Substitutions in a nanobody against an MmcQ/YjbR family protein

The target is an MmcQ/YjbR family DNA-binding protein from Oscillospiraceae: MTKEEYLEFCGNLGGAVLDSPFSDDFESVVARHSAGRKWFALVMKLGEKWVVNLKCEPLEADFLRKIYEGVIPAYHMNKTHWNTVFLDSDVPRAEIERMTLASFALTEKKIRTGKNREILPK

The starting binder is a nanobody (VHH): QVQLQESGGGLVQPGGSLRLSCAASGDVSNIILLGWYRQSPGKQRELVATIISSGYKYHVYSVKGRFTISRENAKNAWYLQMNSLKPEDTGVYYCHAVVRGALASWGQGTQVTVSS

Backbone model:
């Protein structure tokens, strides 16, 4: 999967916005929720290769690292909850899309309940 | 853990309709996303549609306007309504759930065949 194909997929998600927030790195791209502004994907270079950083449930993250060479612990993010995925690797396109949608769901802003603020999970 | 079971597949003529169901059991309150995937003969598995717990829906371009993903909250069931079916839609359809605090779950698949 190319960087351009990946960004097109993210742009076709309802409620996603693509952003280039780094003044000295115009190649890296953030996909974020339009409503909550949280990042759900960070597309960047790692050496010569394009990668995406995605949020993942810890057990699933560890499982994916064991079955795919192209899935490693995120270097610049919380390694327990984030994976780095190589876009051009043994990871099939449908799996990259699936992991992206999982990250999108995991980073979605919680809905407020009434006048009082939500009770945050500890 | 969550268990998923697909149903509603079958043989249908081009232009026909089918409704797939995905029934969830186990820790169903922890499901945050459900998706439908398909695998056609000789091809890789591909995304079809997803729905997240907030109600956001995504359909891939090739099925947009023909397929509709939906959720019945009271029954822990999800559906894929497939209209205007084409031979290209033939394949095994899988439901998939992202589960908070657990491994993701896949169903076993249901066959859809679109042939005259």
């Amino acid at each position: 999967m190319t960087k351009e194909e990946y960004l097109e997929f993210c742009g076709n998600l309802g409620g996603a916005v693509l952003d280039s927030p780094f003044s000295d790195d115009f190649e890296s791209v953030v996909a974020r929720h339009s409503a909550g502004r949280k990042w759900f994907a960070l597309v960047m270079k790692l050496g010569e290769k394009w990668v995406v950083n995605l949020k993942c449930e810890p057990l699933e993250a560890d499982f994916l690292r064991k079955i795919y060479e192209g899935v490693i612990p995120a270097y610049h993010m919380n390694k327990t909850h984030w994976n780095t995925v190589f876009l051009d690797s043994d990871v099939p396109r449908a799996e990259i899309e699936r992991m992206t949608l999982a990250s999108f769901a995991l980073t979605e802003k919680k809905i407020r309940t009434g006048k009082n603020r939500e009770i945050l999970p500890k | 853990q969550v268990q998923l079971q697909e149903s509603g597949g079958g043989l249908v003529q081009p232009g026909g309709s089918l409704r797939l169901s995905c029934a969830a059991s186990g820790d169903v309150s922890n499901i945050i996303l459900l998706g439908w995937y398909r695998q056609s003969p000789g091809k890789q598995r591909e995304l079809v549609a997803t729905i997240i717990s907030s109600g956001y829906k995504y359909h891939v371009y090739s099925v947009k306007g023909r397929f509709t993903i939906s959720r019945e909250n009271a029954k822990n069931a999800w559906y894929l309504q497939m209209n205007s079916l084409k031979p290209e839609d033939t394949g095994v359809y899988y439901c998939h759930a992202v589960v908070r605090g657990a491994l993701a779950s896949w169903g076993q698949g249901t066959q859809v065949t679109v042939s005259s």

The site is mostly helical. It includes the target's stretch from Ala94 to Glu108, with Phe9 and Leu13 on one flank and Glu57, Leu59, Glu60 and Phe63 on another. Numbering is sequential along each chain and follows no antibody scheme. All structures and binding outcomes here come from computation, not measurement. Each step is compared with the parent sequence, the best design up to that point.

What does Y56F+R100I do, when binder Tyr56 in CDR2 rests on target Phe104 and binder Arg100 in CDR3 only grazes target Glu57 and Leu106? Computed binding goes up, and both substitutions enter the parent sequence. Phe56 meets target Gly14 and Phe104, while Ile100 stays at the margin. Greater hydrophobicity may help, but this step cannot separate the two effects.

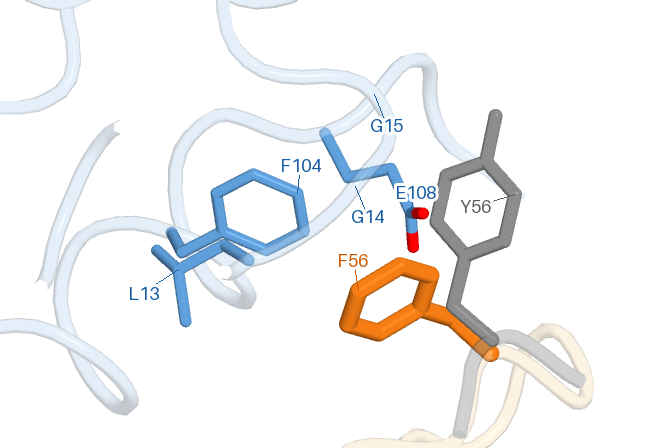
Y56F is shown with the old side chain in gray, the new one in orange and target residues, including Leu13, Gly14 and Phe104, in blue. These views use one predicted model apiece and draw its polar contacts as dashes; a bond that most other predictions lack is treated as absent in the text.

Binder Ser54 in CDR2 hydrogen-bonds to target Glu108. How does S54H fare? It underperforms in silico and is dropped. Histidine also bonds to Glu108, so the contacts do not explain the loss; its ring may simply fit less easily than a small hydroxyl.

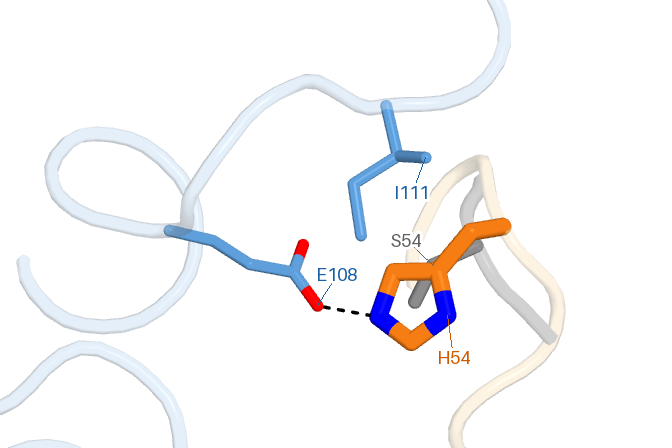
S54H is shown beside target Glu108 and Ile111.

In CDR3, binder Val99 and Ala102 both brush target Glu57, and the alanine also brushes target Leu59. What follows from V99I+A102P? Computed binding falls sharply, and the pair is discarded. The variant cannot be placed reliably on the target. Proline restricts the backbone and might distort the loop, although either substitution could be responsible on this evidence.

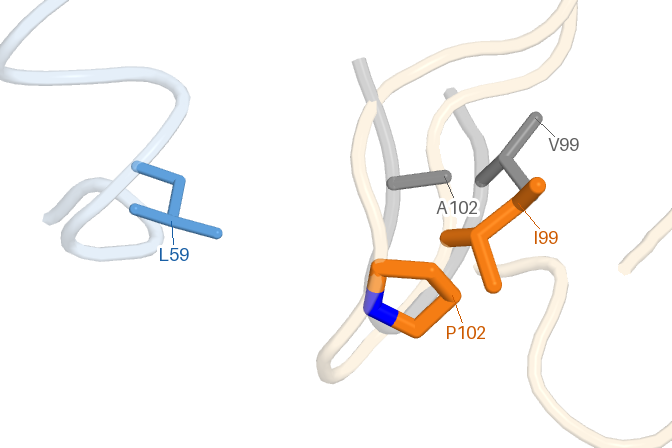
V99I+A102P is shown with target Leu59.

Binder Ile32 in CDR1 lies against target Ala105 and Leu106, and binder Tyr58 in CDR2 against target Phe9, Asn12 and Leu13. How does I32L+Y58A compare? It is strongly disfavored by the calculation and is not kept. No dependable binding arrangement emerges. Removing an aromatic ring is the more drastic chemical change, but its effect is not isolated here.

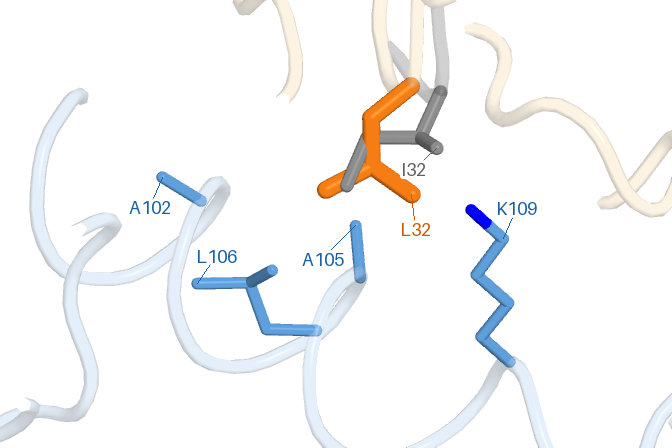
I32L is shown near target Ala102, Ala105, Leu106 and Lys109.

What happens with L103P, where the binder's CDR3 leucine sits on target Leu59 and Phe63? The substitution is expected to reduce affinity, so leucine stays. Proline holds Leu59 but misses Phe63, and contacts also lapse between binder Leu47 and target Glu97 and between binder Tyr58 and target Asn12. Spanning this hydrophobic patch probably takes leucine's reach.

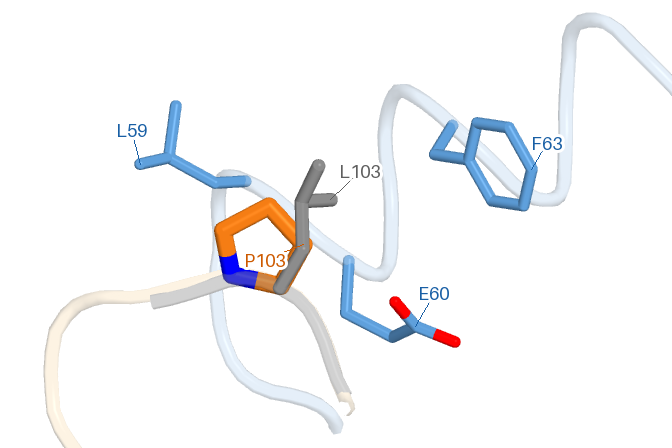
L103P is shown with target Leu59, Glu60 and Phe63.

Binder Val98 in CDR3 touches target Ala102. What is the effect of V98L? The variant outperforms the parent sequence in silico and replaces it. Leucine keeps the contact and adds target Leu106, suggesting that its extra carbon fills nonpolar space along the helix.

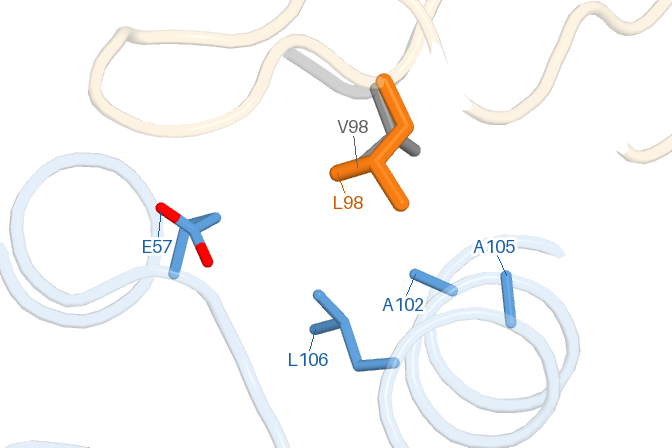
V98L is shown among target Glu57, Ala102, Ala105 and Leu106.

With binder Leu98 now bridging target Ala102 and Leu106, what does L98P do? Computed binding drops steeply, and leucine is retained. Proline reaches only target Ala102, and binder Leu47 parts from target Phe9. Lost packing and a constrained backbone may both contribute.

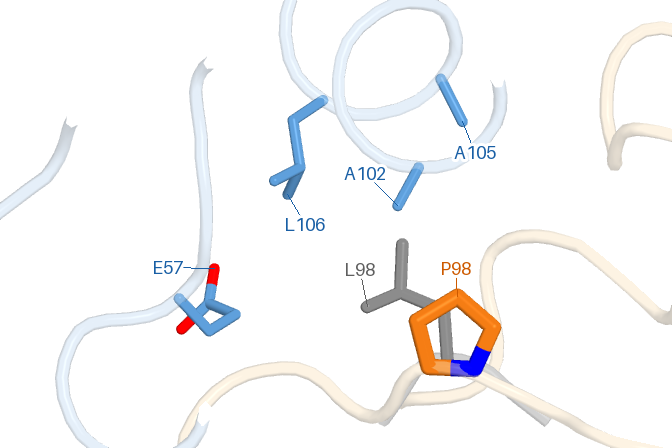
L98P is shown among target Glu57, Ala102, Ala105 and Leu106.

Target Glu57 is lightly touched by binder Val99 and hydrogen-bonded by the backbone of binder Gly101. How does V99T+G101R turn out? It underperforms badly in silico and is set aside. The model finds no trustworthy placement for it. Although arginine could in principle pair with glutamate, the loop may need glycine's small size and flexibility; a cost from threonine cannot be excluded.

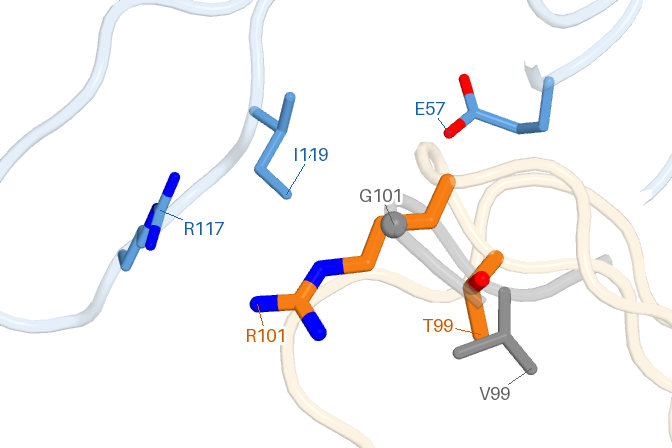
The V99T+G101R variant is laid onto the earlier design's pose, near target Glu57, Arg117 and Ile119.

In CDR2, binder Thr50 contacts target Leu101, and binder Phe56 now contacts target Leu13 and Phe104. What comes of T50I+F56H? The pair is expected to reduce affinity greatly and is rejected. Ile50 still meets Leu101, but His56 only skims target Phe104 and Glu108. Despite some new contacts elsewhere, binder Leu47 loses target Phe9 and Leu101, and binder Leu98 loses target Leu106. Poorer hydrophobic packing is a plausible cause, attributable to neither substitution alone.

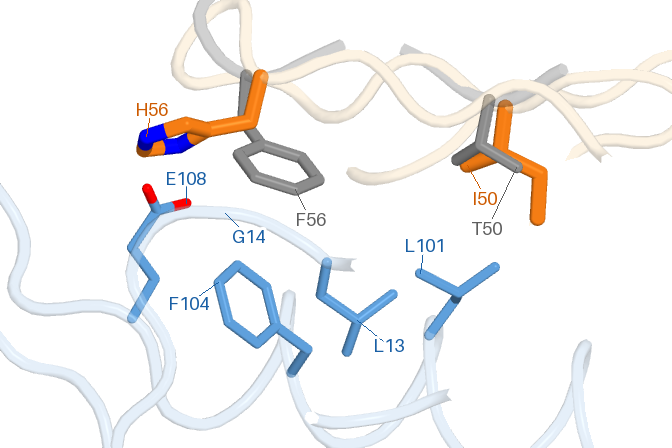
T50I+F56H is shown with target Leu13, Leu101, Phe104 and Glu108.

What about V99I by itself, given that binder Val99 makes only glancing contact with target Glu57? Computed binding is essentially unchanged, and the parent sequence stands. Isoleucine is just as peripheral as valine. This points to A102P as the likelier problem in the earlier pair, although the parent sequence has since changed.

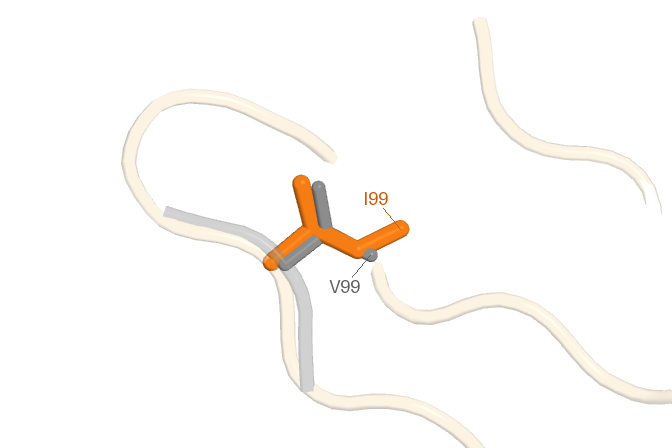
V99I is shown with no target residue close enough to draw.

Binder His96 in CDR3 leans on and hydrogen-bonds to target Arg98, while binder Ile100 scarcely reaches target Glu57 and Leu106. Where does H96Q+I100Y land? It performs about the same in silico and is not adopted. Gln96 touches Arg98 without the hydrogen bond, and Tyr100 settles against Glu57 and Leu106. Other contacts shift in both directions, so gains and losses may cancel.

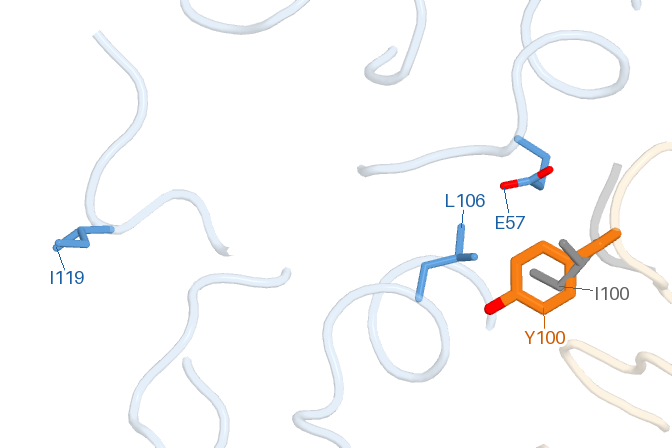
I100Y is shown with target Glu57, Leu106 and Ile119.

Binder Ile32 still rests on target Ala105 and Leu106. How does the design respond to I32K? It is favored by the calculation, and Lys32 joins the parent sequence. Lysine keeps only Ala105, but binder Ile52 gains target Glu108 and binder Ile100 closes on target Glu57. A positive charge may suit these acidic surroundings, though no salt bridge from the lysine is seen.

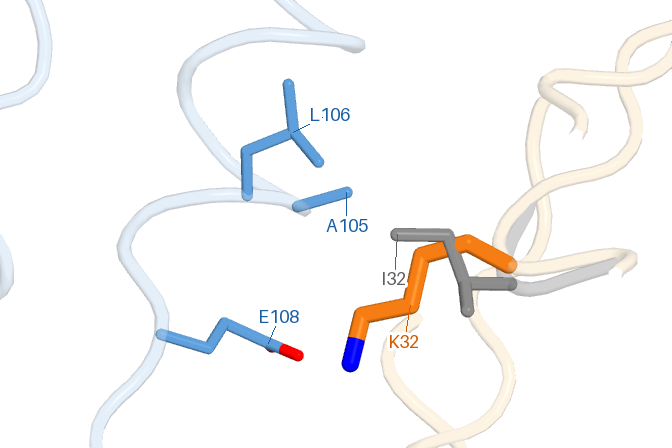
I32K is shown beside target Ala105, Leu106 and Glu108.

What does Y58L do where the binder's tyrosine covers target Phe9, Asn12 and Leu13? Computed binding goes down by a wide margin, so tyrosine remains. Leucine contacts target Glu97 and Leu101 instead. New hydrogen bonds form elsewhere, yet binder Lys32 and Leu33 leave target Ala105, and binder Leu47 leaves target Phe9. The binder appears to shift without the ring to anchor it.

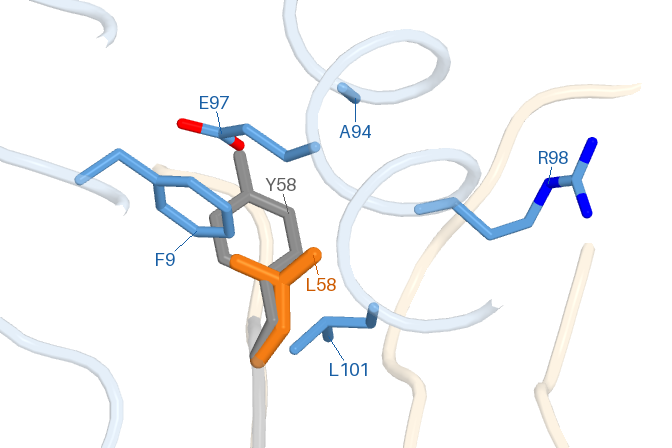
Y58L is shown with the old binder laid onto the new pose, near target Phe9, Glu97 and Leu101.

Binder Tyr58 has those same partners, and binder Leu103 spans target Leu59 and Phe63. What results from Y58L+L103I? The combination is heavily disfavored by the calculation and is left behind. Leu58 touches target Phe9, Glu97 and Leu101 but not Asn12 or Leu13, and Ile103 loses Phe63. Y58L was very costly alone, so the share due to L103I is uncertain.

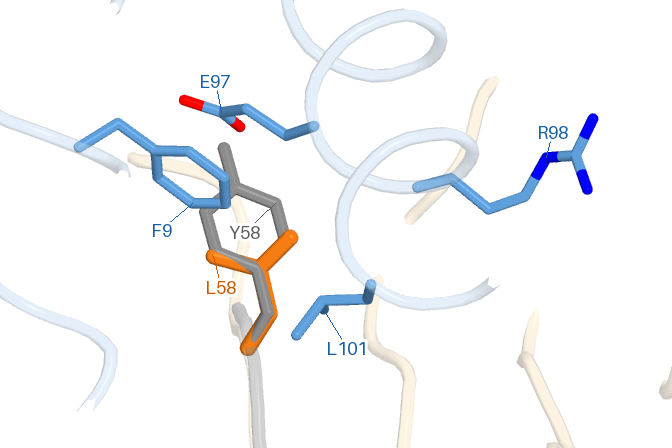
Y58L is shown near target Phe9, Glu97, Arg98 and Leu101, with the old binder laid onto the new pose.

Binder Thr50 sits on target Leu101, and binder His96 both touches and hydrogen-bonds to target Arg98. How does T50P+H96F perform? It falls far short of the parent sequence in silico and is not carried forward. Pro50 keeps Leu101, but Phe96 has no stable partner, and binder Leu33, Phe56 and Leu98 lose target Ala105, Phe104 and Leu106, respectively. Phenylalanine cannot supply the hydrogen bond and proline may disturb its strand; either could matter.

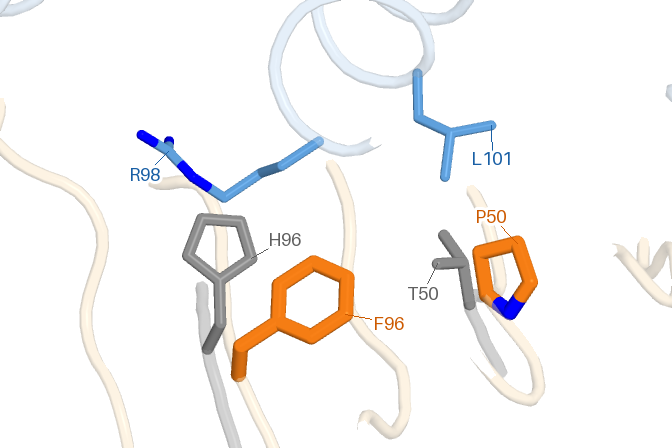
T50P+H96F is shown with target Arg98 and Leu101.

Binder Phe56 lies against target Leu13 and Phe104. What does the reversal F56Y bring? Computed binding stays about level, and phenylalanine is kept. Tyrosine contacts target Gly14 and Phe104 and hydrogen-bonds to the Gly14 backbone, while binder Tyr58 loses target Asn12. Either ring seems to serve, which hints, without proving, that R100I mattered in the first step.

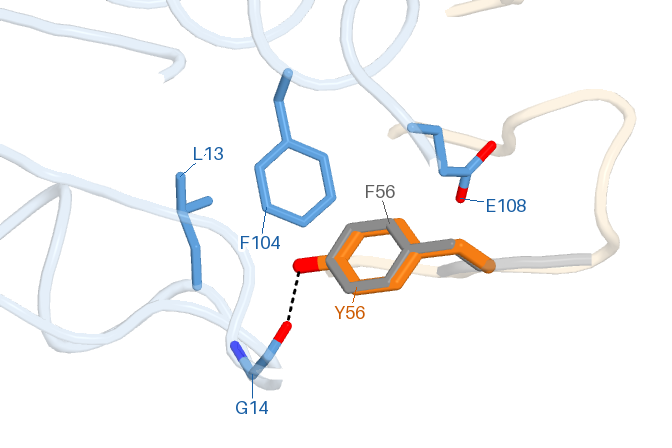
F56Y is shown with target Leu13, Gly14, Phe104 and Glu108.

The best design overall carries I32K+Y56F+V98L+R100I, has a confidently predicted interface and far outperforms the start in silico: QVQLQESGGGLVQPGGSLRLSCAASGDVSNIKLLGWYRQSPGKQRELVATIISSGFKYHVYSVKGRFTISRENAKNAWYLQMNSLKPEDTGVYYCHALVIGALASWGQGTQVTVSS

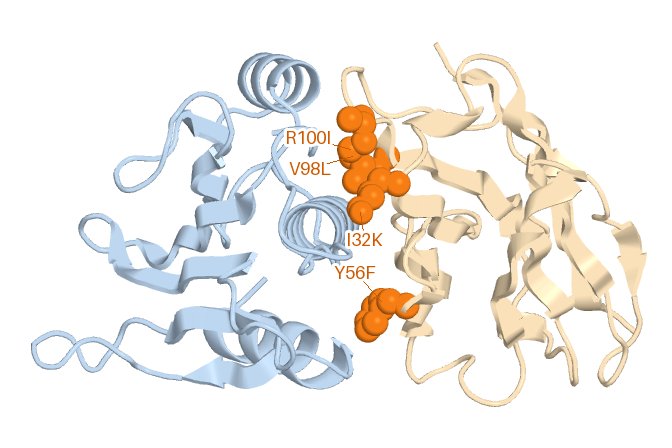
The final complex is shown with the target in pale blue, the binder in pale orange and the side chains that differ from the start as orange spheres.

The predictions favor a binder that covers the target's Leu101 to Leu106 helical face with largely nonpolar side chains, here Leu33, Leu47, Thr50, Ile52, Leu98 and either phenylalanine or tyrosine at 56. On the flanks, they favor binder Tyr58 against target Phe9 and Leu13, and binder Leu103 across target Leu59 and Phe63. Modelled hydrogen bonds surround this core: binder Ser54 to target Glu108, binder His96 to target Arg98, and the backbone of binder Gly101 and Ala104 to target Glu57 and Glu60. The binder's framework Tyr37 and Trp106 also lie against target Arg98.

At the edges, the calculation prefers lysine to isoleucine at binder position 32 and accepts isoleucine at 99 and 100. It disfavors histidine at 54, leucine at 58 and proline at 98 or 103. Proline at 50 or 102, histidine at 56, alanine at 58, phenylalanine at 96 and arginine at 101 also call for caution, though each appears only within a disfavored pair.